A protein surface that mixes nonpolar side chains with charges of both signs sets a binder two tasks at once. Covering the nonpolar groups releases water, but any charge covered along with them loses its hydration and needs a new partner. Here the surface belongs to a KTSC domain-containing protein from Methylophaga, and the binder is a nanobody of 124 residues. All the structures and binding effects that follow are computed, and none has been measured.

Target sequence: MVKPIPPGSVTMSDWNIVVIEYEGHVVERFIGYCYEIKHFRFSSDVVEYDPVSNTGKTRSGSSYVFLDRPGKLHPVAKRFLDDFKKHPGIRLRLKYES

Starting nanobody: QVQLQESGGGLVQAGGSLRLSCTTSGKTSPIYKDSWFRQAPGEEREFVGAIRWGGGSTDYADSVKGRFTISRDNAKNTFYLQMNSLKTEDTAVYYCAKGLFFLPGPSASRVDYWGQGTQVTVSS

Predicted starting complex, target first:
């Protein structure tokens, strides 16, 4: 049996939660620098973020540990999100703007 | 949680046809597109095709255009891959997948949810 995206631990910095809305449907995603792959990562749907422990969980089963406070965003991730503006039905915002 | 389960794989002779099904459990929405990928032994997972929510536009890899058709039955939370004129090079494990519709369709790295895979073997 081949598992295409296994659950795992993700260590992330320079991150935020992006809120994406389309036709009344809303999903939230973690986005930031992922140390395990040495690149930005865009998660599956967020299930939980705990600001006390600074950890999160996603619907795919991955566990996130954040090394800094949210708000700052990786430059590659910022450019990635700008591409969403090409889709006029998509509304997006960052949950933690500072 | 969203879970995907493929069915309909098997052994088929070249020139034959096969229909794969992918049944979705859990919450879904029009923000996702439904996709098929395949992987032959020793190769990377390859995009086969995708269909957007609502029965809209489809997109296919050049290697399968004209032979494969993707469709959806929203009442059954199921989408399909109809494979016609099968060739031995179509032999692979086929995976159904969901990802955000506005992300590039060919990239496996942008898929949010994968099925477990179903084997398709095309014999000469």
């Amino acid at each position: 049996m081949v598992k295409p995206i296994p659950p795992g631990s993700v260590t992330m910095s320079d991150w935020n939660i992006v809120v994406i809305e389309y036709e009344g449907h809303v999903v939230e995603r973690f986005i930031g620098y992922c140390y395990e792959i040495k690149h930005f990562r865009f998660s599956s749907d967020v299930v939980e973020y705990d600001p006390v422990s600074n950890t999160g969980k996603t619907r795919s089963g991955s566990s996130y540990v954040f090394l800094d406070r949210p708000g700052k965003l990786h430059p590659v991730a910022k450019r990635f999100l700008d591409d969403f503006k090409k889709h006029p039905g998509i509304r997006l915002r960052l949950k933690y703007e500072s | 949680q969203v879970q995907l389960q493929e069915s309909g794989g098997g052994l088929v002779q070249a020139g034959g046809s096969l229909r794969l099904s992918c049944t979705t459990s859990g919450k879904t929405s029009p923000i996702y597109k439904d996709s098929w990928f395949r992987q032959a032994p020793g190769e990377e997972r390859e995009f086969v095709g995708a269909i957007r929510w609502g029965g809209g536009s489809t997109d296919y890899a050049d290697s399968v255009k004209g032979r494969f058709t993707i469709s959806r039955d929203n009442a059954k939370n199921t989408f399909y891959l109809q494979m016609n004129s099968l060739k031995t090079e179509d032999t692979a494990v086929y995976y159904c997948a969901k990802g955000l519709f506005f992300l590039p369709g060919p990239s496996a790295s942008r898929v949010d949810y994968w099925g477990q895979g179903t084997q398709v073997t095309v014999s000469s």

Each step makes one or more mutations in the incumbent, the best design so far, and ranks the variant against it. Mutations are always in the nanobody, whose binding loops are CDR1, CDR2 and CDR3.

Step 1, I31Y/F101L, is predicted to be deleterious. In the starting design, I31 of CDR1 rests against target I20, Y22 and V27, while F101 of CDR3 meets target Y22 and I90. The variant cannot be placed reliably on the target. Tyrosine may be too bulky at 31, or leucine may cover less than the ring at 101, but the pair does not separate these effects.

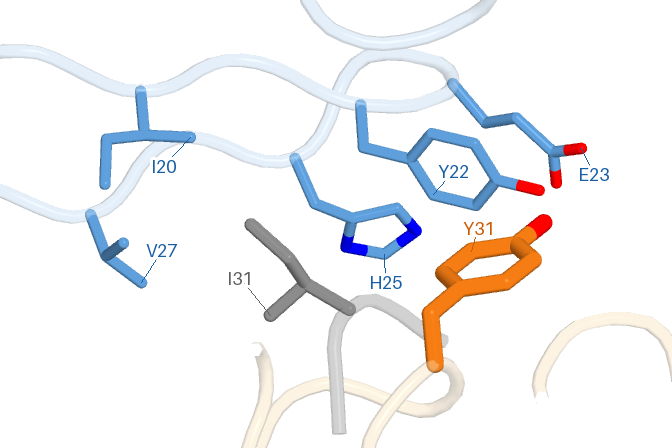
I31Y, with the variant overlaid on the earlier pose, shows the old side chain in gray, the new one in orange and target I20, Y22, E23, H25 and V27 in blue. Dashes in these pictures mark polar contacts in a single prediction; the text follows the consensus of the predictions, so the two can differ.

Step 2 makes Y32K, and the predicted effect is strongly deleterious. Y32 in CDR1 forms a hydrogen bond to target D45. Lysine could in principle pair with that carboxylate, yet no dependable binding mode emerges. The ring may help support the loop, or the new positive charge may sit poorly near target R29.

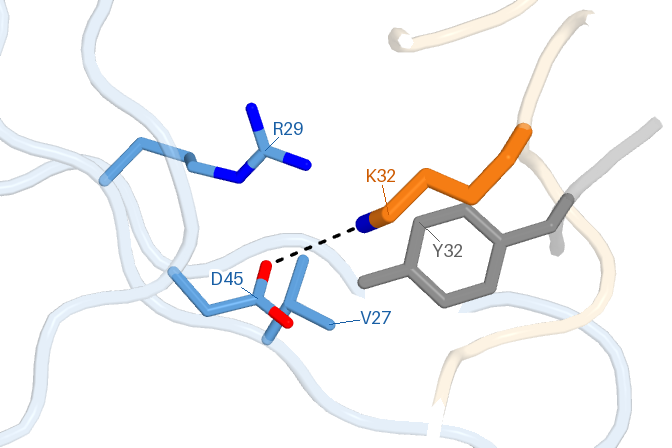
Y32K is shown with target V27, R29 and D45.

In step 3, F101S is predicted to be deleterious. A small hydroxyl side chain replaces the ring that lies against target Y22 and I90, and the modelled complex becomes uncertain. Because this mutation stands alone, it suggests that position 101 needs a sizeable nonpolar surface.

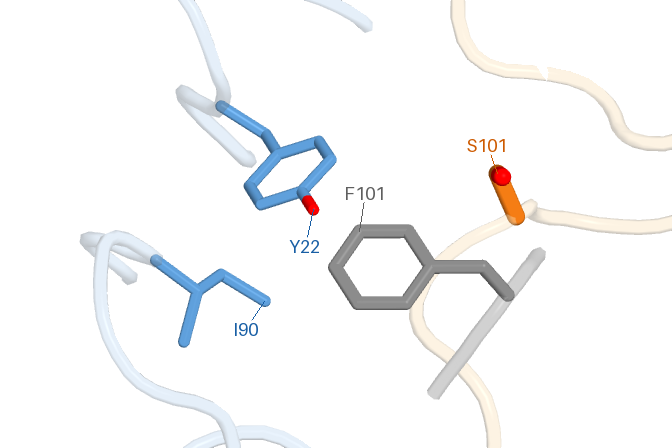
F101S appears beside target Y22 and I90.

Step 4, S29T, is neutral in the prediction. Serine and threonine at this CDR1 position both lean on target H25, so the added methyl group seems to be accommodated without offering anything. The starting design remains the incumbent.

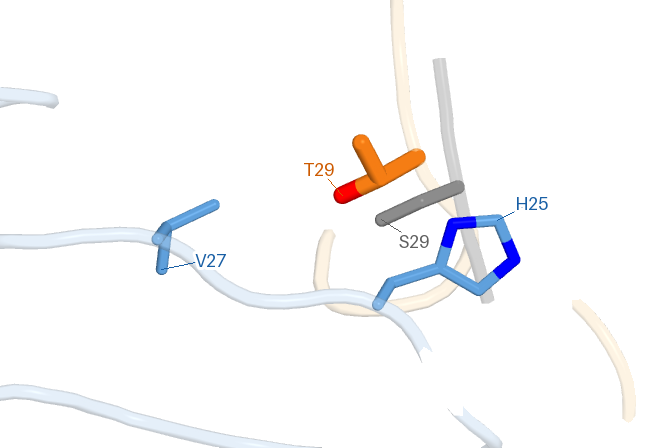
S29T is drawn with target H25 and V27.

Step 5 combines R52Y/L103P, a pair predicted to be deleterious. R52 in CDR2 only grazes target Y22, whereas L103 in CDR3 sits against target F84. The variant has no trustworthy pose. Proline restricts the backbone and removes its amide hydrogen, which could distort CDR3, although a cost from the tyrosine cannot be excluded.

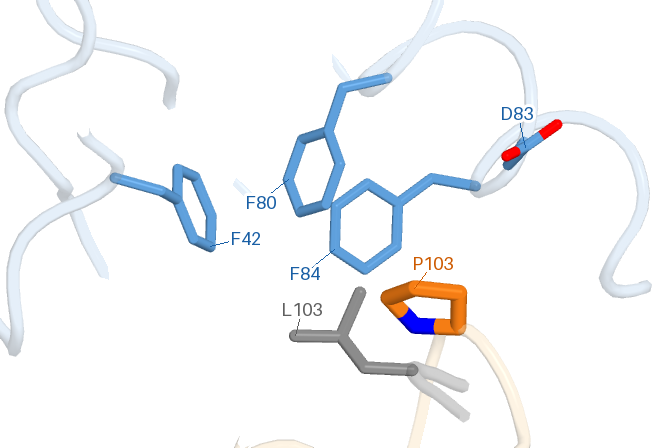
L103P is shown with target F42, F80, D83 and F84.

For step 6, D112M, the prediction is deleterious. D112 in CDR3 forms a salt bridge with target R29, and with methionine in its place the nanobody finds no well-defined position. An uncharged thioether cannot balance a guanidinium group, so the lost ion pair is the likely cause.

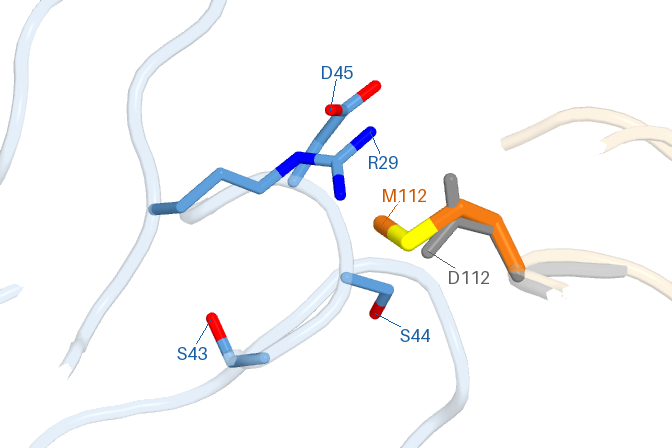
D112M, with the variant overlaid on the earlier pose, is shown near target R29, S43, S44 and D45.

Step 7, G54R/R110S, is predicted to be beneficial. G54 in CDR2 has no lasting contact, but R54 lies along target Y22 and E23 and forms a salt bridge with E23. In CDR3, R110 gives up its contact with target F80, and S110 makes no steady one in exchange. The pose also shifts, and nanobody Y113 gains a hydrogen bond to target R59. The new ion pair is an attractive explanation, but removing a long arginine may equally let CDR3 settle differently. Both mutations pass into the new incumbent.

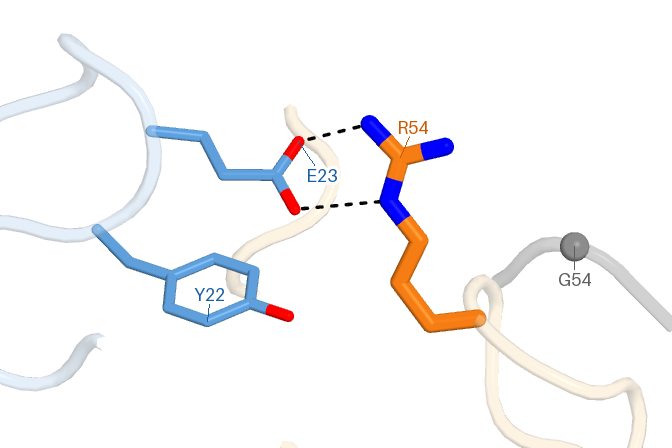
G54R, with the old binder overlaid on the new pose, is shown beside target Y22 and E23.

Step 8 makes R54S/G55F and is predicted to be deleterious. S54 only brushes target Y22 and E23, and the salt bridge is gone. Its CDR2 neighbor F55, replacing a glycine with no steady contact, scarcely reaches Y22. The result fits a useful role for R54, though losing the flexibility of G55 may also matter.

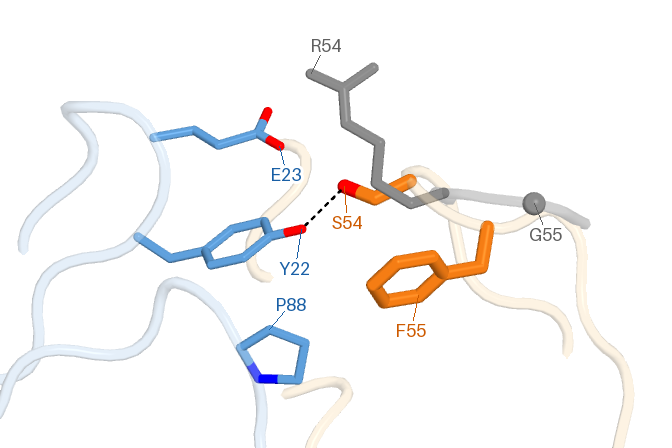
R54S/G55F is drawn with target Y22, E23 and P88.

Step 9, D112A, has a strongly deleterious predicted effect. In the incumbent, D112 both pairs with target R29 and hydrogen bonds to the backbone of target D45. A methyl group can do neither, and the variant cannot be positioned with confidence. Since both methionine and alanine fare poorly, the missing carboxylate explains the losses better than size does.

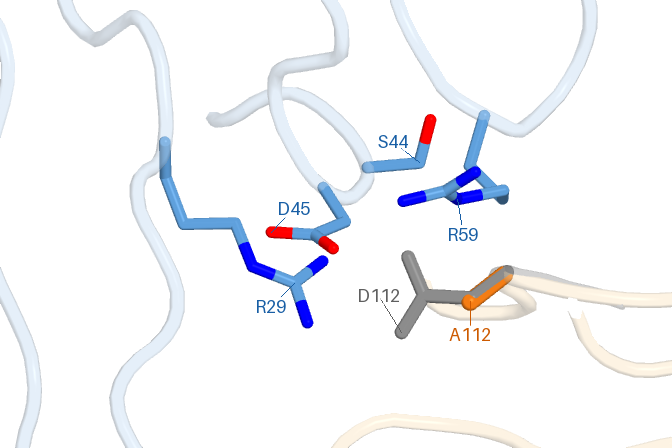
D112A, with the variant overlaid on the earlier pose, appears with target R29, S44, D45 and R59.

In step 10, G105A is predicted to be neutral. Neither residue at this CDR3 position keeps up a contact with the target. The loop apparently has room for a methyl group but no use for it, and the incumbent keeps its glycine.

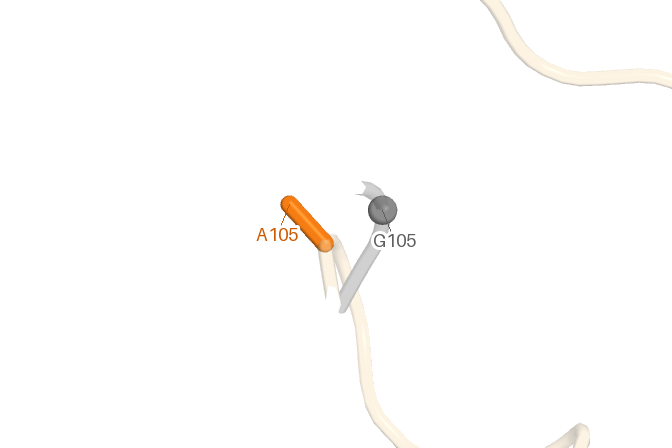
G105A is shown with no target residue close enough to draw.

Step 11 introduces L103M, which is predicted to be beneficial. L103 now touches target F42 and F84, and methionine keeps both while reaching F80 as well. Its flexible, unbranched chain and polarizable sulfur plausibly suit this aromatic cluster. Further along CDR3, S109 gains a hydrogen bond to the backbone of target F42, while S110 settles against F42 and bonds through its own backbone to target R29. Nanobody I31 loses touch with target V27, as does R54 with target Y22. The gain may therefore come partly from reseating the loop. M103 joins the incumbent.

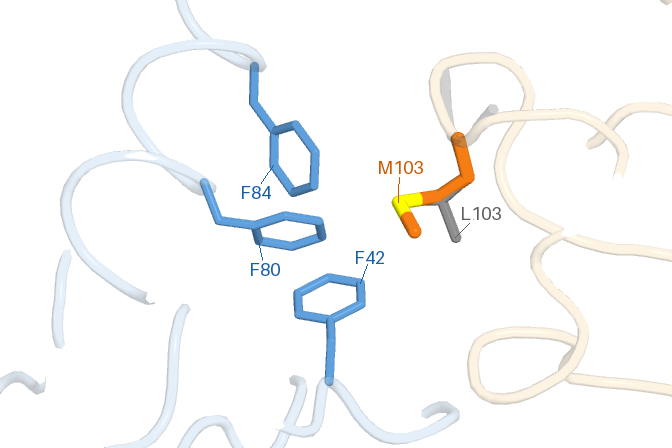
L103M is shown among target F42, F80 and F84.

Step 12, F102Y/P106Y, is predicted to be deleterious. F102 in CDR3 nestles among target I20, F84, H87 and I90, but Y102 holds no steady contact. Y106, in the same loop, reaches target H39 and F40, where proline had no stable partner. Elsewhere, nanobody I31 regains target V27 and nanobody W53 meets target Y22 and I90, while P30 and F101 part from target Y22 and M103 from target F42. The new contacts apparently fail to repay the disturbed packing.

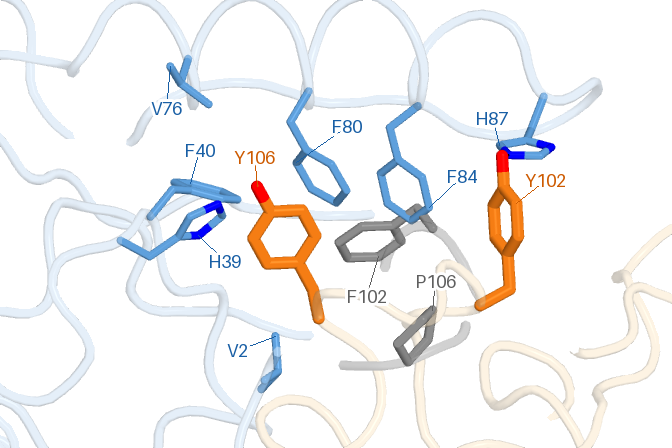
F102Y/P106Y, with the old binder overlaid on the new pose, is shown with target residues including H39, F40, F80, F84 and H87.

The prediction for step 13, S29T/S110W, is strongly deleterious. By now S29 forms a hydrogen bond to target H25, and T29 keeps only the packing. W110 still touches target F42 but lacks the backbone hydrogen bond to target R29. Nanobody S109 also loses its bond to the F42 backbone, and D112 its packing against target D45. The large indole may pry this stretch of CDR3 away. S29T cannot be cleared, however, because its neutral result came before the H25 hydrogen bond appeared.

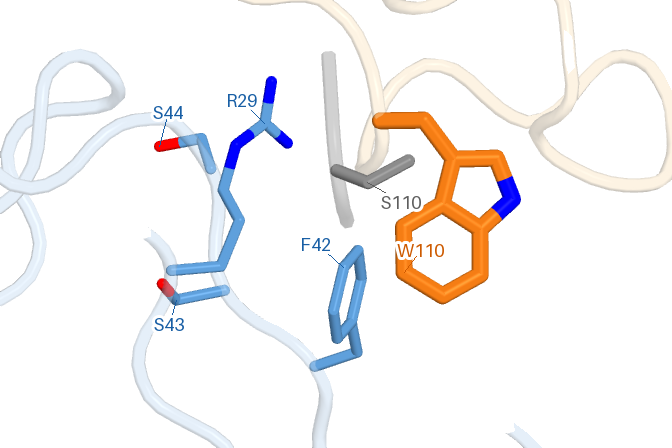
S110W is drawn with target R29, F42, S43 and S44.

Step 14 makes S110I alone and is predicted to be deleterious. Isoleucine only skims target R29, F42 and S44. The hydrogen bonds from the backbone at 110 to R29 and from nanobody S109 to the F42 backbone both disappear. A close approach of like charges, nanobody D112 and target D45, is relieved, but evidently this does not compensate. A branched side chain probably keeps the loop from lying close.

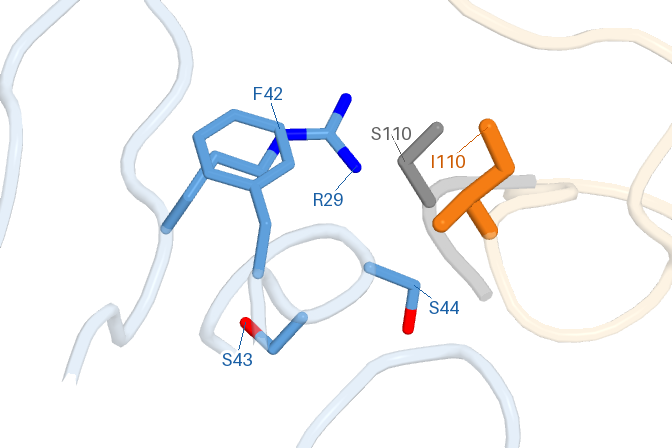
S110I appears beside target R29, F42, S43 and S44.

Step 15, F102Y by itself, is predicted to be strongly deleterious. Tyrosine stays against target F84, H87 and I90 but loses I20. Nanobody I31 regains target V27, while D112 no longer rests on target D45. The only chemical difference is a hydroxyl, which is probably costly to fit and dehydrate in a largely nonpolar recess. Both variants containing Y102 fall below the same incumbent, and the milder loss in step 12 suggests that P106Y partly compensates there.

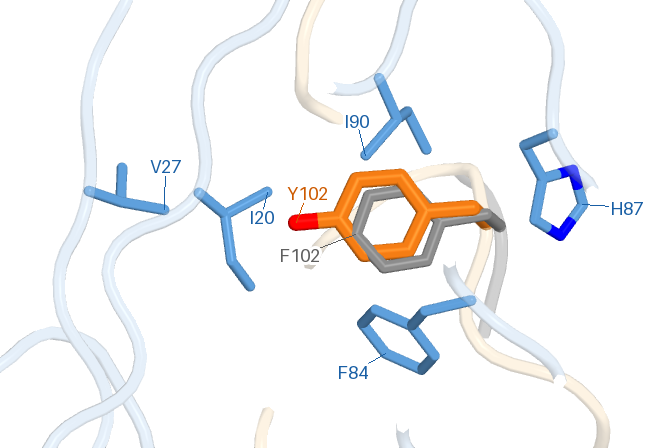
F102Y is shown with target I20, V27, F84, H87 and I90.

In step 16, S107N is predicted to be beneficial. Neither serine nor asparagine at this CDR3 position makes a persistent contact with the target, so the contacts do not explain the gain. An effect on loop conformation is possible, as asparagine often suits turns. N107 is carried into the incumbent.

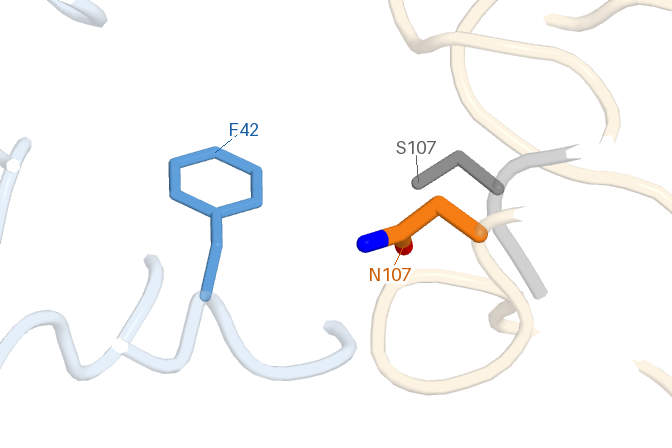
S107N is drawn with target F42.

Step 17 pairs D112Q/Y113W, with a strongly deleterious predicted result. Glutamine preserves the packing against target D45 and R59 and the bond to the D45 backbone. It even replaces the repulsion from D45 with a hydrogen bond, but the salt bridge to target R29 becomes a hydrogen bond too. Next along CDR3, Y113 lies against target R59, which W113 hardly reaches. A need for negative charge at 112 would agree with the methionine and alanine variants, although tryptophan may share the blame.

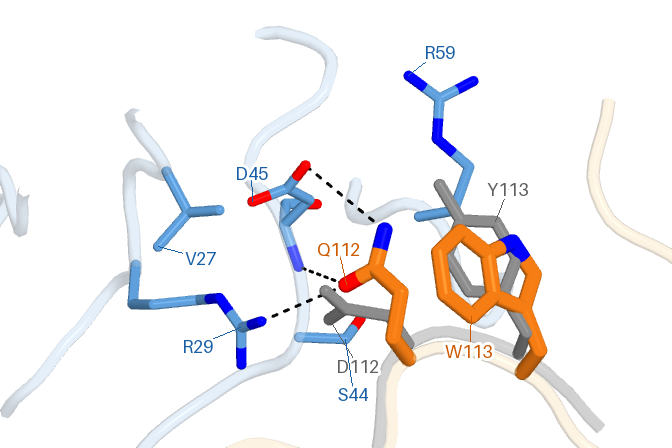
D112Q/Y113W appears with target V27, R29, S44, D45 and R59.

Step 18, L100E, is predicted to be strongly deleterious. L100 in CDR3 lies against target R29 and F42, and the glutamate variant yields no credible pose. A nearby arginine might seem to invite an acid, but R29 is already paired with nanobody D112. Glutamate probably removes nonpolar packing while burying a charge beside the F42 ring.

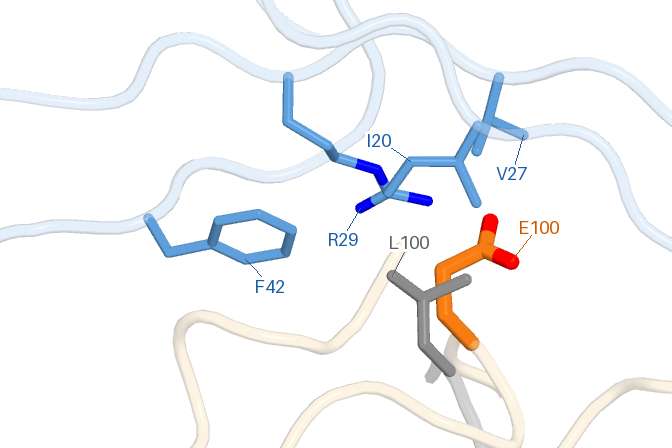
L100E, with the variant overlaid on the earlier pose, is shown with target I20, V27, R29 and F42.

For step 19, S110G, the predicted effect is deleterious. Glycine loses the packing against target F42 and retains only a glancing contact with target R29 in place of the hydrogen bond. Nanobody S109 loses its hydrogen bonds to the backbones of target F42 and S44. Bulk alone thus cannot explain the preferences at 110. Serine may be small enough to fit while restraining the loop more than glycine can.

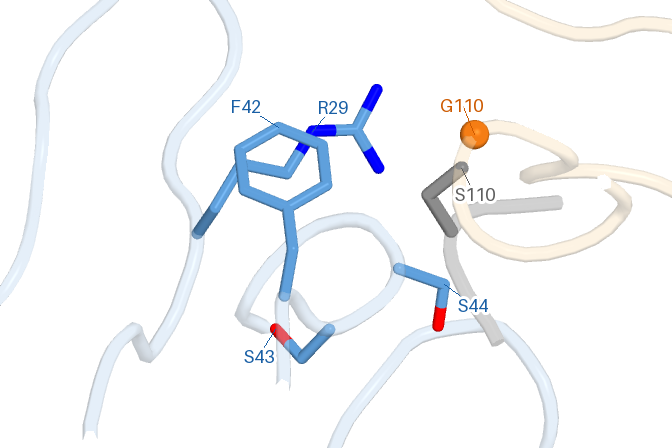
S110G is shown near target R29, F42, S43 and S44.

The best design of the series is the incumbent from step 16. It carries G54R/L103M/S107N/R110S, ranks far above the start in the predictions, and has a confidently modelled interface.

Final nanobody: QVQLQESGGGLVQAGGSLRLSCTTSGKTSPIYKDSWFRQAPGEEREFVGAIRWRGGSTDYADSVKGRFTISRDNAKNTFYLQMNSLKTEDTAVYYCAKGLFFMPGPNASSVDYWGQGTQVTVSS

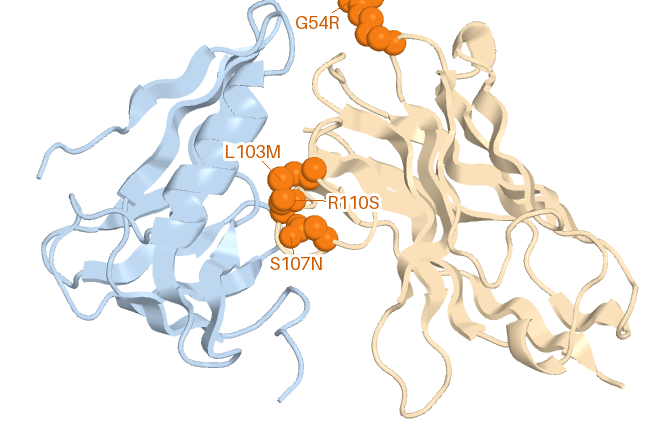
The whole final complex is shown with the target in pale blue, the nanobody in pale orange and the side chains that differ from the start as orange spheres.

Against this target, the predictions favor a CDR3 with a nonpolar run from 100 to 103. L100 covers target R29 and F42, F101 meets target Y22 and I90, and F102 fits among target I20, F84, H87 and I90. Methionine is preferred to leucine at 103, against target F42 and F84, although its contact with F80 does not persist in the final model.

They also favor a closely fitted polar stretch later in the loop. S109 bonds to the target backbone, serine is the best residue tried at 110, and aspartate at 112 pairs with target R29, with Y113 alongside on target R59. Asparagine is preferred at 107 for reasons the contacts leave open. In CDR1, S29, P30 and I31 cover the region around target Y22 and H25, and tyrosine is preferred to lysine at 32. In CDR2, arginine at 54 complements target E23, though it is only ever changed along with another residue.

The changes to avoid, by these predictions, are a charge or hydroxyl at positions 100 to 102, loss of the carboxylate at 112, and either bulk or glycine at 110.